# Mutating a helical minibinder against a family 2 glycosyltransferase

The starting design was a 79-residue minibinder with four helices, modelled with helix 4 lying along its target, a glycosyltransferase family 2 protein from Rhodobacterales. Every structure and change in binding described here was computed, not measured at the bench.

Target sequence: MPTVHILMGTHNGAPHLGAQLQSFVDQTHDAWTLWVSDDGSADATRDQINRFGAAHPGRLGALQDGPGQGIAGNFLSLLMREELAGCWVAFSDQDDVWLPHKLARAVERLSALPDQRGIYASRTIHTDESLTPLGESKVHQRPFGFGNALVQNVLAGNTIVMPPETTDLVRRSASAALSAGVPFQDWWVYLVCAGADVPVIYDREPSMYYRQHRTNALGAASARRLDRFAKLRSRVYARWFSINLAALDQSRALLTPAAEGLLDRVTEWRSRPRLWRRSPSQLGLYRQTAGGDEVLR

Starting binder: MEDKYEIFERRFREKLRKNGFDLDEKISELFESGAEFVVDNFEELKTELLNEGEFSSDSLELYFEEVIEDIFYDWWLNN

This is the structural model for those sequences.
């Protein structure tokens, strides 16, 4: 029974941290160690983590200060710790609830693979702030792959479990990703795994309650918000895309020849004026739900 | 078997199409001039689905935002 090293980023997590920590204690897979990177909490977060460590001797590997580069930097800085080399790793947010079978299922599914070469992710049960279920996350209908990863973040980070060789692969990319300022660690992990042709083990059985922290968006104001949404999102998507491409360019040694070829084509495509670009699908880029009813292409 | 997100997306697209707005054909119009029409159809569908008893208001707002985000990203990528 391998030890799973749980990496958790925190920032002012006191309201829901207790429930998250208890859900680690409730795991049927009893072999785990928690590592926490705190991004400057001003509430009781650090005190709660220290009390957890005192109450559960040997379960807290470290509580470190984050690098001040946001949530992705927290996770990447933890992943770079020497203690995690060759380890099983799971990512956790501070404010969810893991189902008791989460780690056991992930380890079982990955251990059944040849050489344990894969990455585990699952569906989630979306909830409100009070853990009242809203519904399960959608089922992805197209293959996971680099052409999808370049344009879509589809693996919920709080469900990701990596076996040792996948951990070491992602660890080799972590310094470059941190320096580039990649916007999301889960998206980066997907990019690297897909680019190295690491299979995704996507479990349709949900592994956790994923708490939603949205203000209720009333439909009466939605038209103005759709226009504002479009303008804000266009700038954000362009920035994320550019950062991820730059970070991948620094990580080419990790990519298969096919993935590196696609990266070359996407980079050249992106360099052209918008009016002269071919469609993304002609390059091999695709999203999981593009066009609604269609499956592939 | 369709999950609840898939049921919502199918019903929403069908409602828009019956009222003359096919998202696959008119994606650019959504973000230029069609927003109010699309929102009005969502609110009507929301009322219908709440009366059917299988969805909550919060779940329907979440699904609407997810459909719009996905459609917008696809539009942005192609334009």
């Amino acid at each position: 029974m391998p030890t799973v090293h749980i990496l958790m980023g925190t920032h002012n997590g006191a309201p829901h941290l207790g429930a998250q920590l208890q859900s680690f204690v409730d795991q049927t897979h009893d072999a785990w160690t928690l590592w926490v990177s705190d991004d400057g909490s001003a509430d009781a977060t650090r005190d709660q983590i220290n009390r957890f460590g005192a109450a559960h001797p040997g379960r807290l590997g470290a509580l470190q200060d984050g690098p001040g580069q946001g949530i992705a930097g927290n996770f990447l800085s933890l992943l770079m710790r020497e203690e995690l080399a060759g380890c099983w790793v799971a990512f956790s947010d501070q404010d969810d609830v893991w189902l008791p079978h989460k780690l056991a299922r992930a380890v079982e599914r990955l251990s059944a693979l040849p050489d344990q070469r894969g990455i585990y992710a699952s569906r989630t049960i979306h909830t409100d702030e009070s853990l009242t279920p809203l519904g399960e996350s959608k089922v992805h209908q197209r293959p996971f792959g680099f052409g999808n990863a370049l344009v879509q973040n589809v693996l919920a980070g709080n469900t990701i479990v990596m076996p040792p060789e996948t951990t070491d692969l992602v660890r080799r990319s972590a310094s470059a990703a941190l320096s580039a300022g990649v916007p999301f660690q889960d998206w980066w992990v997907y990019l690297v795994c897909a680019g190295a042709d690491v299979p995704v083990i996507y479990d349709r059985e949900p592994s956790m309650y994923y708490r939603q922290h949205r203000t209720n968006a009333l439909g009466a104001a939605s038209a103005r918000r759709l226009d504002r949404f479009a303008k804000l999102r266009s700038r954000v998507y362009a920035r994320w895309f550019s950062i991820n491409l730059a970070a991948l360019d620094q990580s080419r040694a990790l990519l298969t020849p096919a993935a590196e070829g696609l990266l070359d084509r996407v980079t050249e495509w992106r360099s052209r004026p918008r009016l002269w670009r071919r469609s993304p699908s002609q390059l091999g880029l695709y999203r999981q739900t593009a066009g609604g009813d269609e499956v592939l292409r | 078997m369709e999950d609840k997100y898939e049921i919502f997306e199918r019903r929403f697209r069908e409602k828009l199409r019956k009222n003359g707005f096919d998202l696959d054909e008119k994606i650019s119009e959504l973000f230029e001039s069609g927003a109010e029409f699309v929102v009005d159809n969502f609110e009507e569908l929301k009322t219908e689905l709440l009366n059917e008893g299988e969805f909550s208001s919060d779940s329907l707002e979440l699904y609407f935002e997810e459909v719009i985000e996905d459609i917008f990203y696809d539009w942005w990528l192609n334009n």

All target residues named here have numbers above 100, so lower numbers belong to the binder. Binder residues I68, F72 and W76 formed a hydrophobic stripe against the target's L226–A238 stretch. Beside it, E69 and D70 made salt bridges to R233 and R287, while Y73 and L77 lay against V151. Earlier in helix 4, L62 rested on H126 and D58 sat near D128. Outside that helix, D3 paired with R123, F31 met A230 and V39 touched S222.

A script chose the mutations, applying each set to the best design so far, called the template.

1. Once V39L was introduced, the binder was predicted to be neither tighter nor weaker. The valine in helix 3 had touched target S222, whereas the leucine found no lasting partner, and a hydrogen bond from binder E6 to Q141 also disappeared. Neither contact seemed to be worth much. The starting design remained the template.

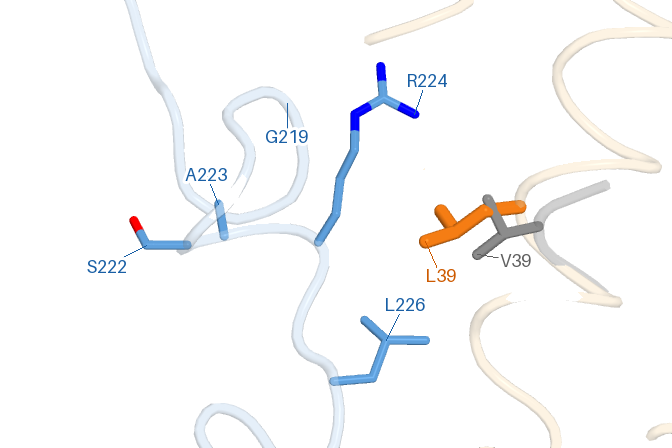
V39L beside target S222, R224 and L226, with the old side chain gray, the new one orange and target residues blue. These views use one predicted model apiece and draw its polar contacts as dashes; the description keeps to bonds found in a majority of the models.

2. With D3T+L62Q+N79H, predicted binding was far looser, and the variant was dropped. It could not be placed reliably on the target. In the template, D3 had paired with R123, L62 had covered H126, and the terminal N79 had made a backbone hydrogen bond to R274. Making position 62 polar may have spoiled a useful hydrophobic contact, but the mutations were not tested separately.

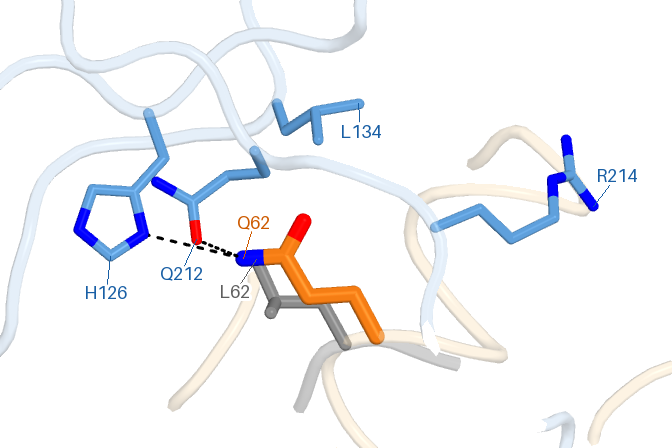
L62Q with target H126, L134, Q212 and R214.

3. When R13K+D24E+Y73F+L77I was applied, the hold on the target was expected to weaken greatly, so the template stood. R13 and D24 had only grazed the target around G291, which made helix 4 the likelier source of trouble. There Y73F removed the hydroxyl that bonded to the V151 backbone, and L77I put a β-branched side chain where leucine had fitted against V151 and P280. With no dependable pose for the variant, this remained a guess.

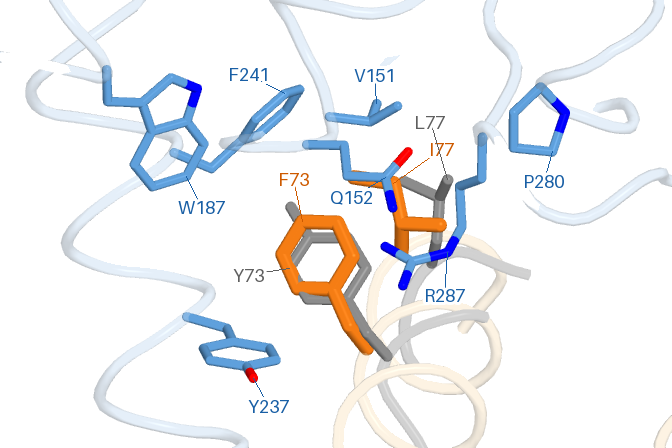
Y73F+L77I among target V151, Y237, P280 and R287.

4. The E61N+W76F+L77F variant was predicted to bind worse and was set aside. Its position on the target was uncertain. E61 had hardly reached G219, but W76 had spread across S234, Y237 and A238, next to the L77 contact. A smaller ring at 76 and a bulkier side chain at 77 may have matched that surface less well, even though both stayed hydrophobic.

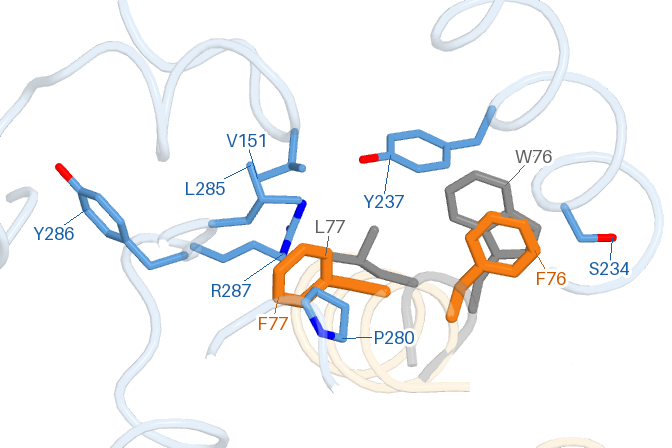
W76F+L77F with target V151, S234, Y237 and P280.

5. D3N+E6D+Y63W+W76E amounted to a predicted setback and was not kept. No clear binding mode emerged. The mutations neutralized the partner of R123, shortened the partner of Q141 and enlarged a residue that had skimmed L134–E136. They also put a carboxylate in place of the W76 indole, a plausible culprit because burying charge is costly, though its share could not be isolated.

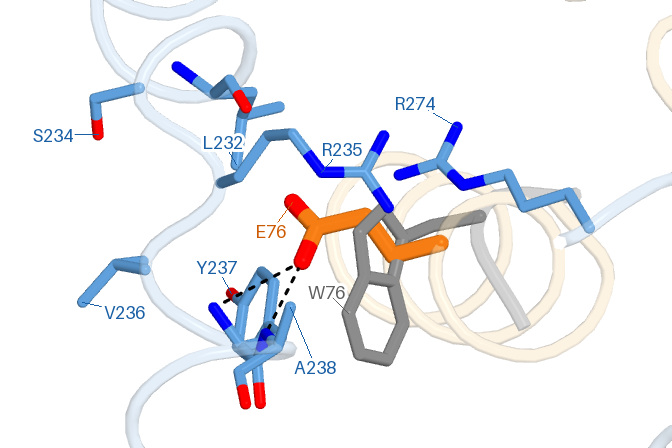
W76E near target S234, Y237, A238 and R274.

6. For Y73Q, computed binding showed a gain over the template. The tyrosine in helix 4 had lain against V151, Y237 and R287 and hydrogen-bonded to the V151 backbone. Glutamine gave up V151 but stayed against Y237 and R287 and hydrogen-bonded to both. Nearby, E66 gained a hydrogen bond to H126, D70 a salt bridge to K138 and L77 a contact with R287, while E69 came off F229. A slimmer, flexible amide apparently suited these two polar side chains and may have let the helix settle better. This variant became the template.

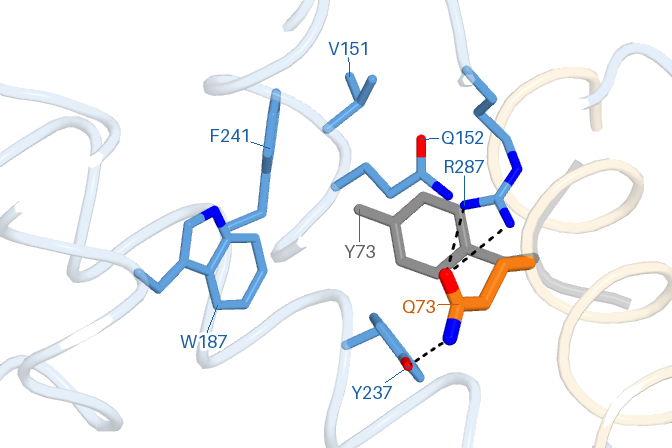
Y73Q among target V151, Q152, Y237 and R287.

7. Once R10Q+E14I+S59R+D74Y was introduced, the design became a far weaker binder in the prediction, and it was discarded. In helix 1, R10 had touched V295 and E14 had lacked a regular partner. In helix 4, S59 had sat against L134 and D74 against R287. Larger residues at those two sites could have crowded the interface, and D74Y also removed an acid beside an arginine, but the pose was too uncertain to tell.

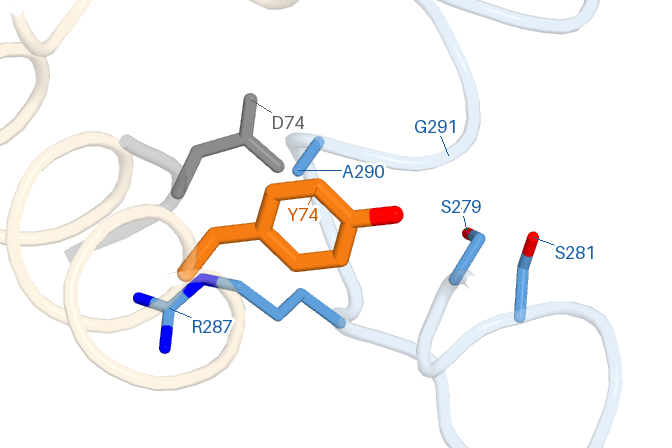
D74Y beside target S281, R287 and A290.

8. With D3T+A35E+V39F+N79Q, the binder was predicted to hold the target more tightly. V39 had no stable contact in this template, whereas F39 reached R224 and L226, and binder F64 picked up L218. The other three mutations, all in loops, reduced existing contacts with R123, L226 and R274 to glancing ones. The phenyl ring, well suited to lying against leucine and the long arginine side chain, was therefore the likeliest contributor, although this trial alone could not establish that. All four mutations were carried forward.

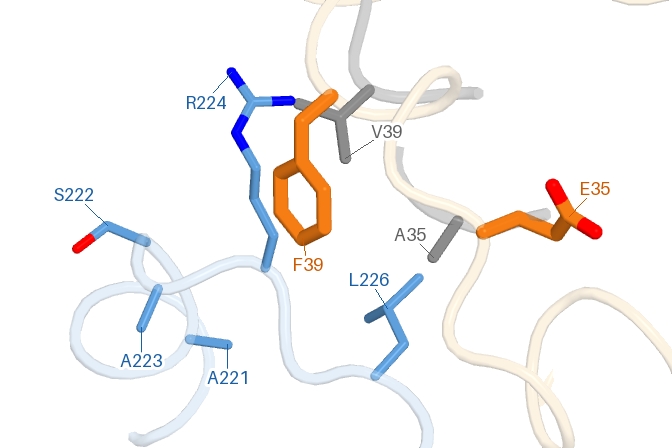
V39F+A35E along target S222, A223, R224 and L226.

9. When D58M+E65D+N78S was applied, binding was expected to weaken. M58 replaced an acid close to target D128 and lay against D128, L134, Q212 and R214, which looked favorable. However, the shorter D65 lost L218 without finding another partner, and S78 lost P280. Binder E35 gained contact with L226, including a backbone hydrogen bond, but approached the like-charged D227, and the template's salt bridge from D40 to R224 broke. The losses seemingly outweighed the gains, and the template was unchanged.

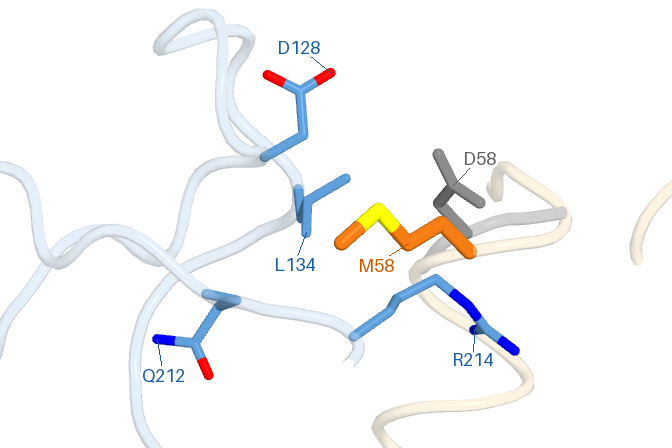
D58M with target D128, L134, Q212 and R214.

10. The F39M variant bound worse in the prediction. Methionine kept neither of the ring's contacts with R224 and L226. Again D40 lost R224, and E35 settled on L226 close to D227. As a single mutation, this supported a real role for F39: the site seemed to favor a broad, rigid ring, since neither methionine here nor leucine earlier had held on to the target. F39 stayed.

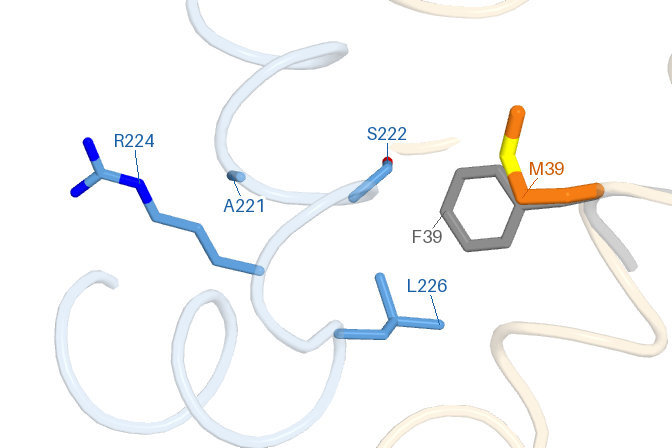
F39M beside target A221, S222, R224 and L226.

11. E32G came out as a predicted setback and was not retained. This helix 2 glutamate had only brushed D227, so its own contact explained little. Glycine favors helices poorly, and a looser helix 2 might account for the scattered changes: F31 and E35 made new contacts around R225 and L226, while D40, F64 and N78 let go of R224, L218 and P280, respectively.

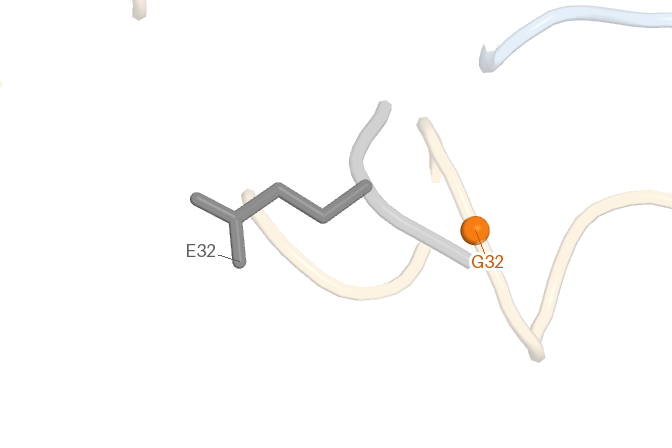
E32G on the binder, with no target residue near enough to be drawn.

12. For E9D+L30V+E69L, computed binding showed a large loss relative to the template, which was kept. The variant had no trustworthy placement. E9D preserved an acid that had been near target D293, and L30V shortened a side chain that had reached L226. E69L removed both a salt bridge to R233 and a hydrogen bond to Y237. Leucine could make neither, so it was the leading suspect among the three.

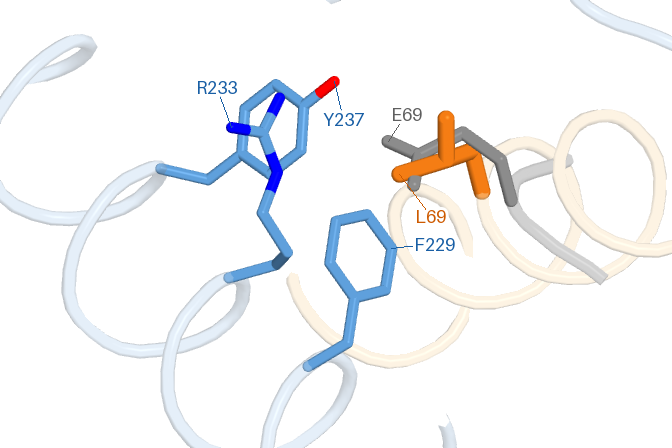
E69L with target F229, R233 and Y237.

13. Once D58M+Y63F+E65D was introduced, the design became a tighter predicted binder and the new template. M58 made the same contacts as in trial 9, while F63 gave up the tyrosine's hydrogen bond to the L134 backbone. This time D65 formed a salt bridge with R214, lay against G219 and hydrogen-bonded to the backbone of A220 and A221, a natural arrangement for a short carboxylate beside a loop. F64 moved from L218 to A220 and A221, and I68 also reached A220. The D40–R224 bridge was lost here too, so it appeared dispensable. This variant differed from that of trial 9 only in having F63 and keeping N78, and either or both may have allowed D65 to engage.

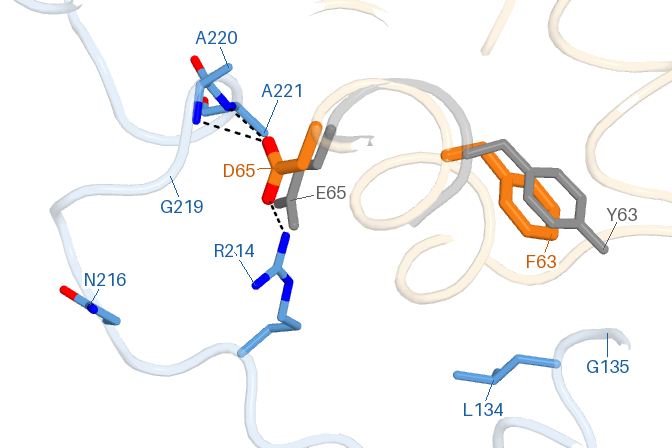
E65D+Y63F with target L134, R214, G219, A220 and A221.

14. With F21L+E32G+E66Q, modelled binding was far looser, and the template stood. No convincing pose was found. F21 had made no consistent target contact and E32 had scarcely met D227, so their replacements may have acted through the binder's own fold, in keeping with the earlier E32G result. E66Q also removed a negative charge next to target K138.

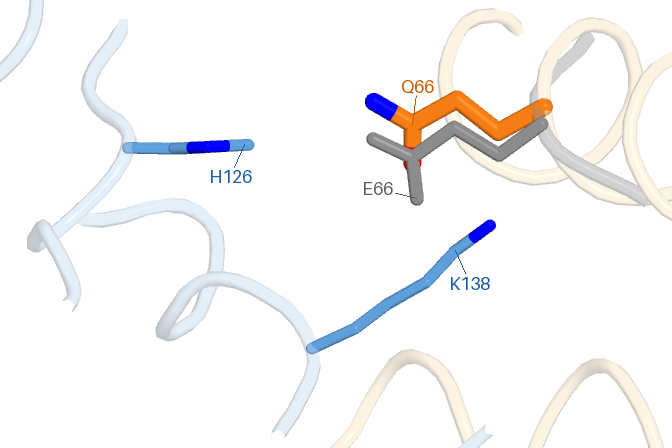
E66Q near target H126 and K138, with the variant overlaid on the template's pose.

15. When L30F+V38F+F72N was applied, binding was expected to weaken sharply, and the variant was rejected. F72 had spanned F229, A230, R233, S234 and Y237, whereas asparagine kept only A230 and Y237. Neither new phenylalanine held on to L226. The binder shifted, with L62 gaining L134 but M58 losing Q212 and F64 leaving A220 and A221. Removing the central ring probably unseated helix 4, though the added bulk at 30 and 38 could also have contributed.

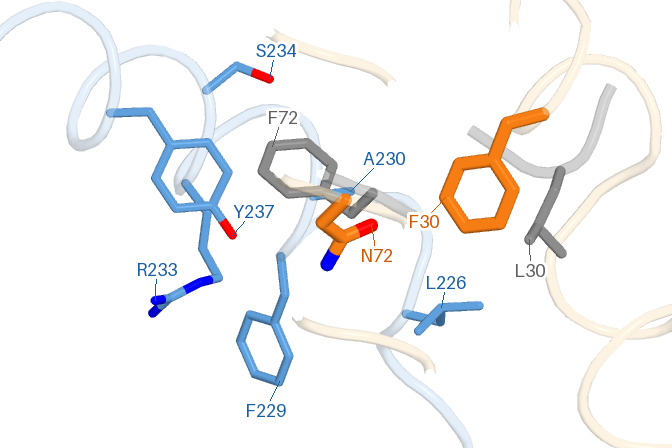
F72N+L30F against target L226, F229, A230, R233 and Y237.

The best design was that of trial 13, carrying D3T+A35E+V39F+D58M+Y63F+E65D+Y73Q+N79Q. It was predicted to bind far better than the starting design, with a confidently modelled interface.

Final binder: METKYEIFERRFREKLRKNGFDLDEKISELFESGEEFVFDNFEELKTELLNEGEFSSMSLELFFDEVIEDIFQDWWLNQ

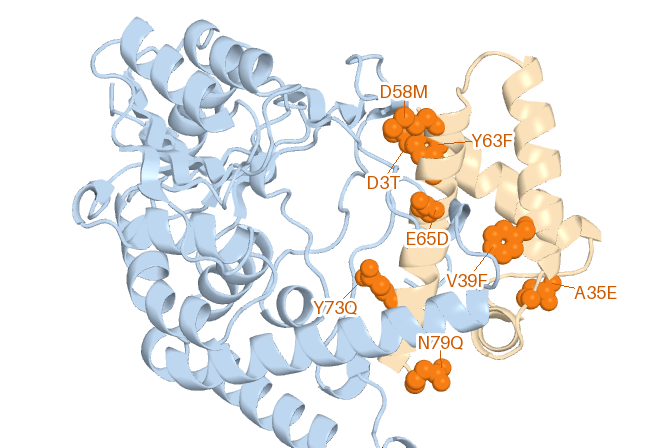
The final complex, with the target pale blue, the binder pale orange and side chains that differ from the start shown as orange spheres.

The predictions favored an interface carried by helix 4, with hydrophobic I68, F72 and W76 covering the target from L226 to F241, and L77 against V151 and P280. Acids flanked this core and met the target's basic residues: D65 at R214 and the adjoining backbone, E69 at R233, and D70 at K138 and R287. Single mutations gave the clearest preferences, for glutamine over tyrosine at 73 and phenylalanine over methionine at 39. Methionine at 58 and aspartate at 65 were favored only in the company of F63 and N78.

The predictions disfavored glycine at 32, even though that position lay at the edge of the interface. On the less direct evidence of combined mutations, they also argued against shrinking the aromatics at 72 and 76 or making them polar, replacing the leucines at 30, 62 and 77, and removing the charge at 69.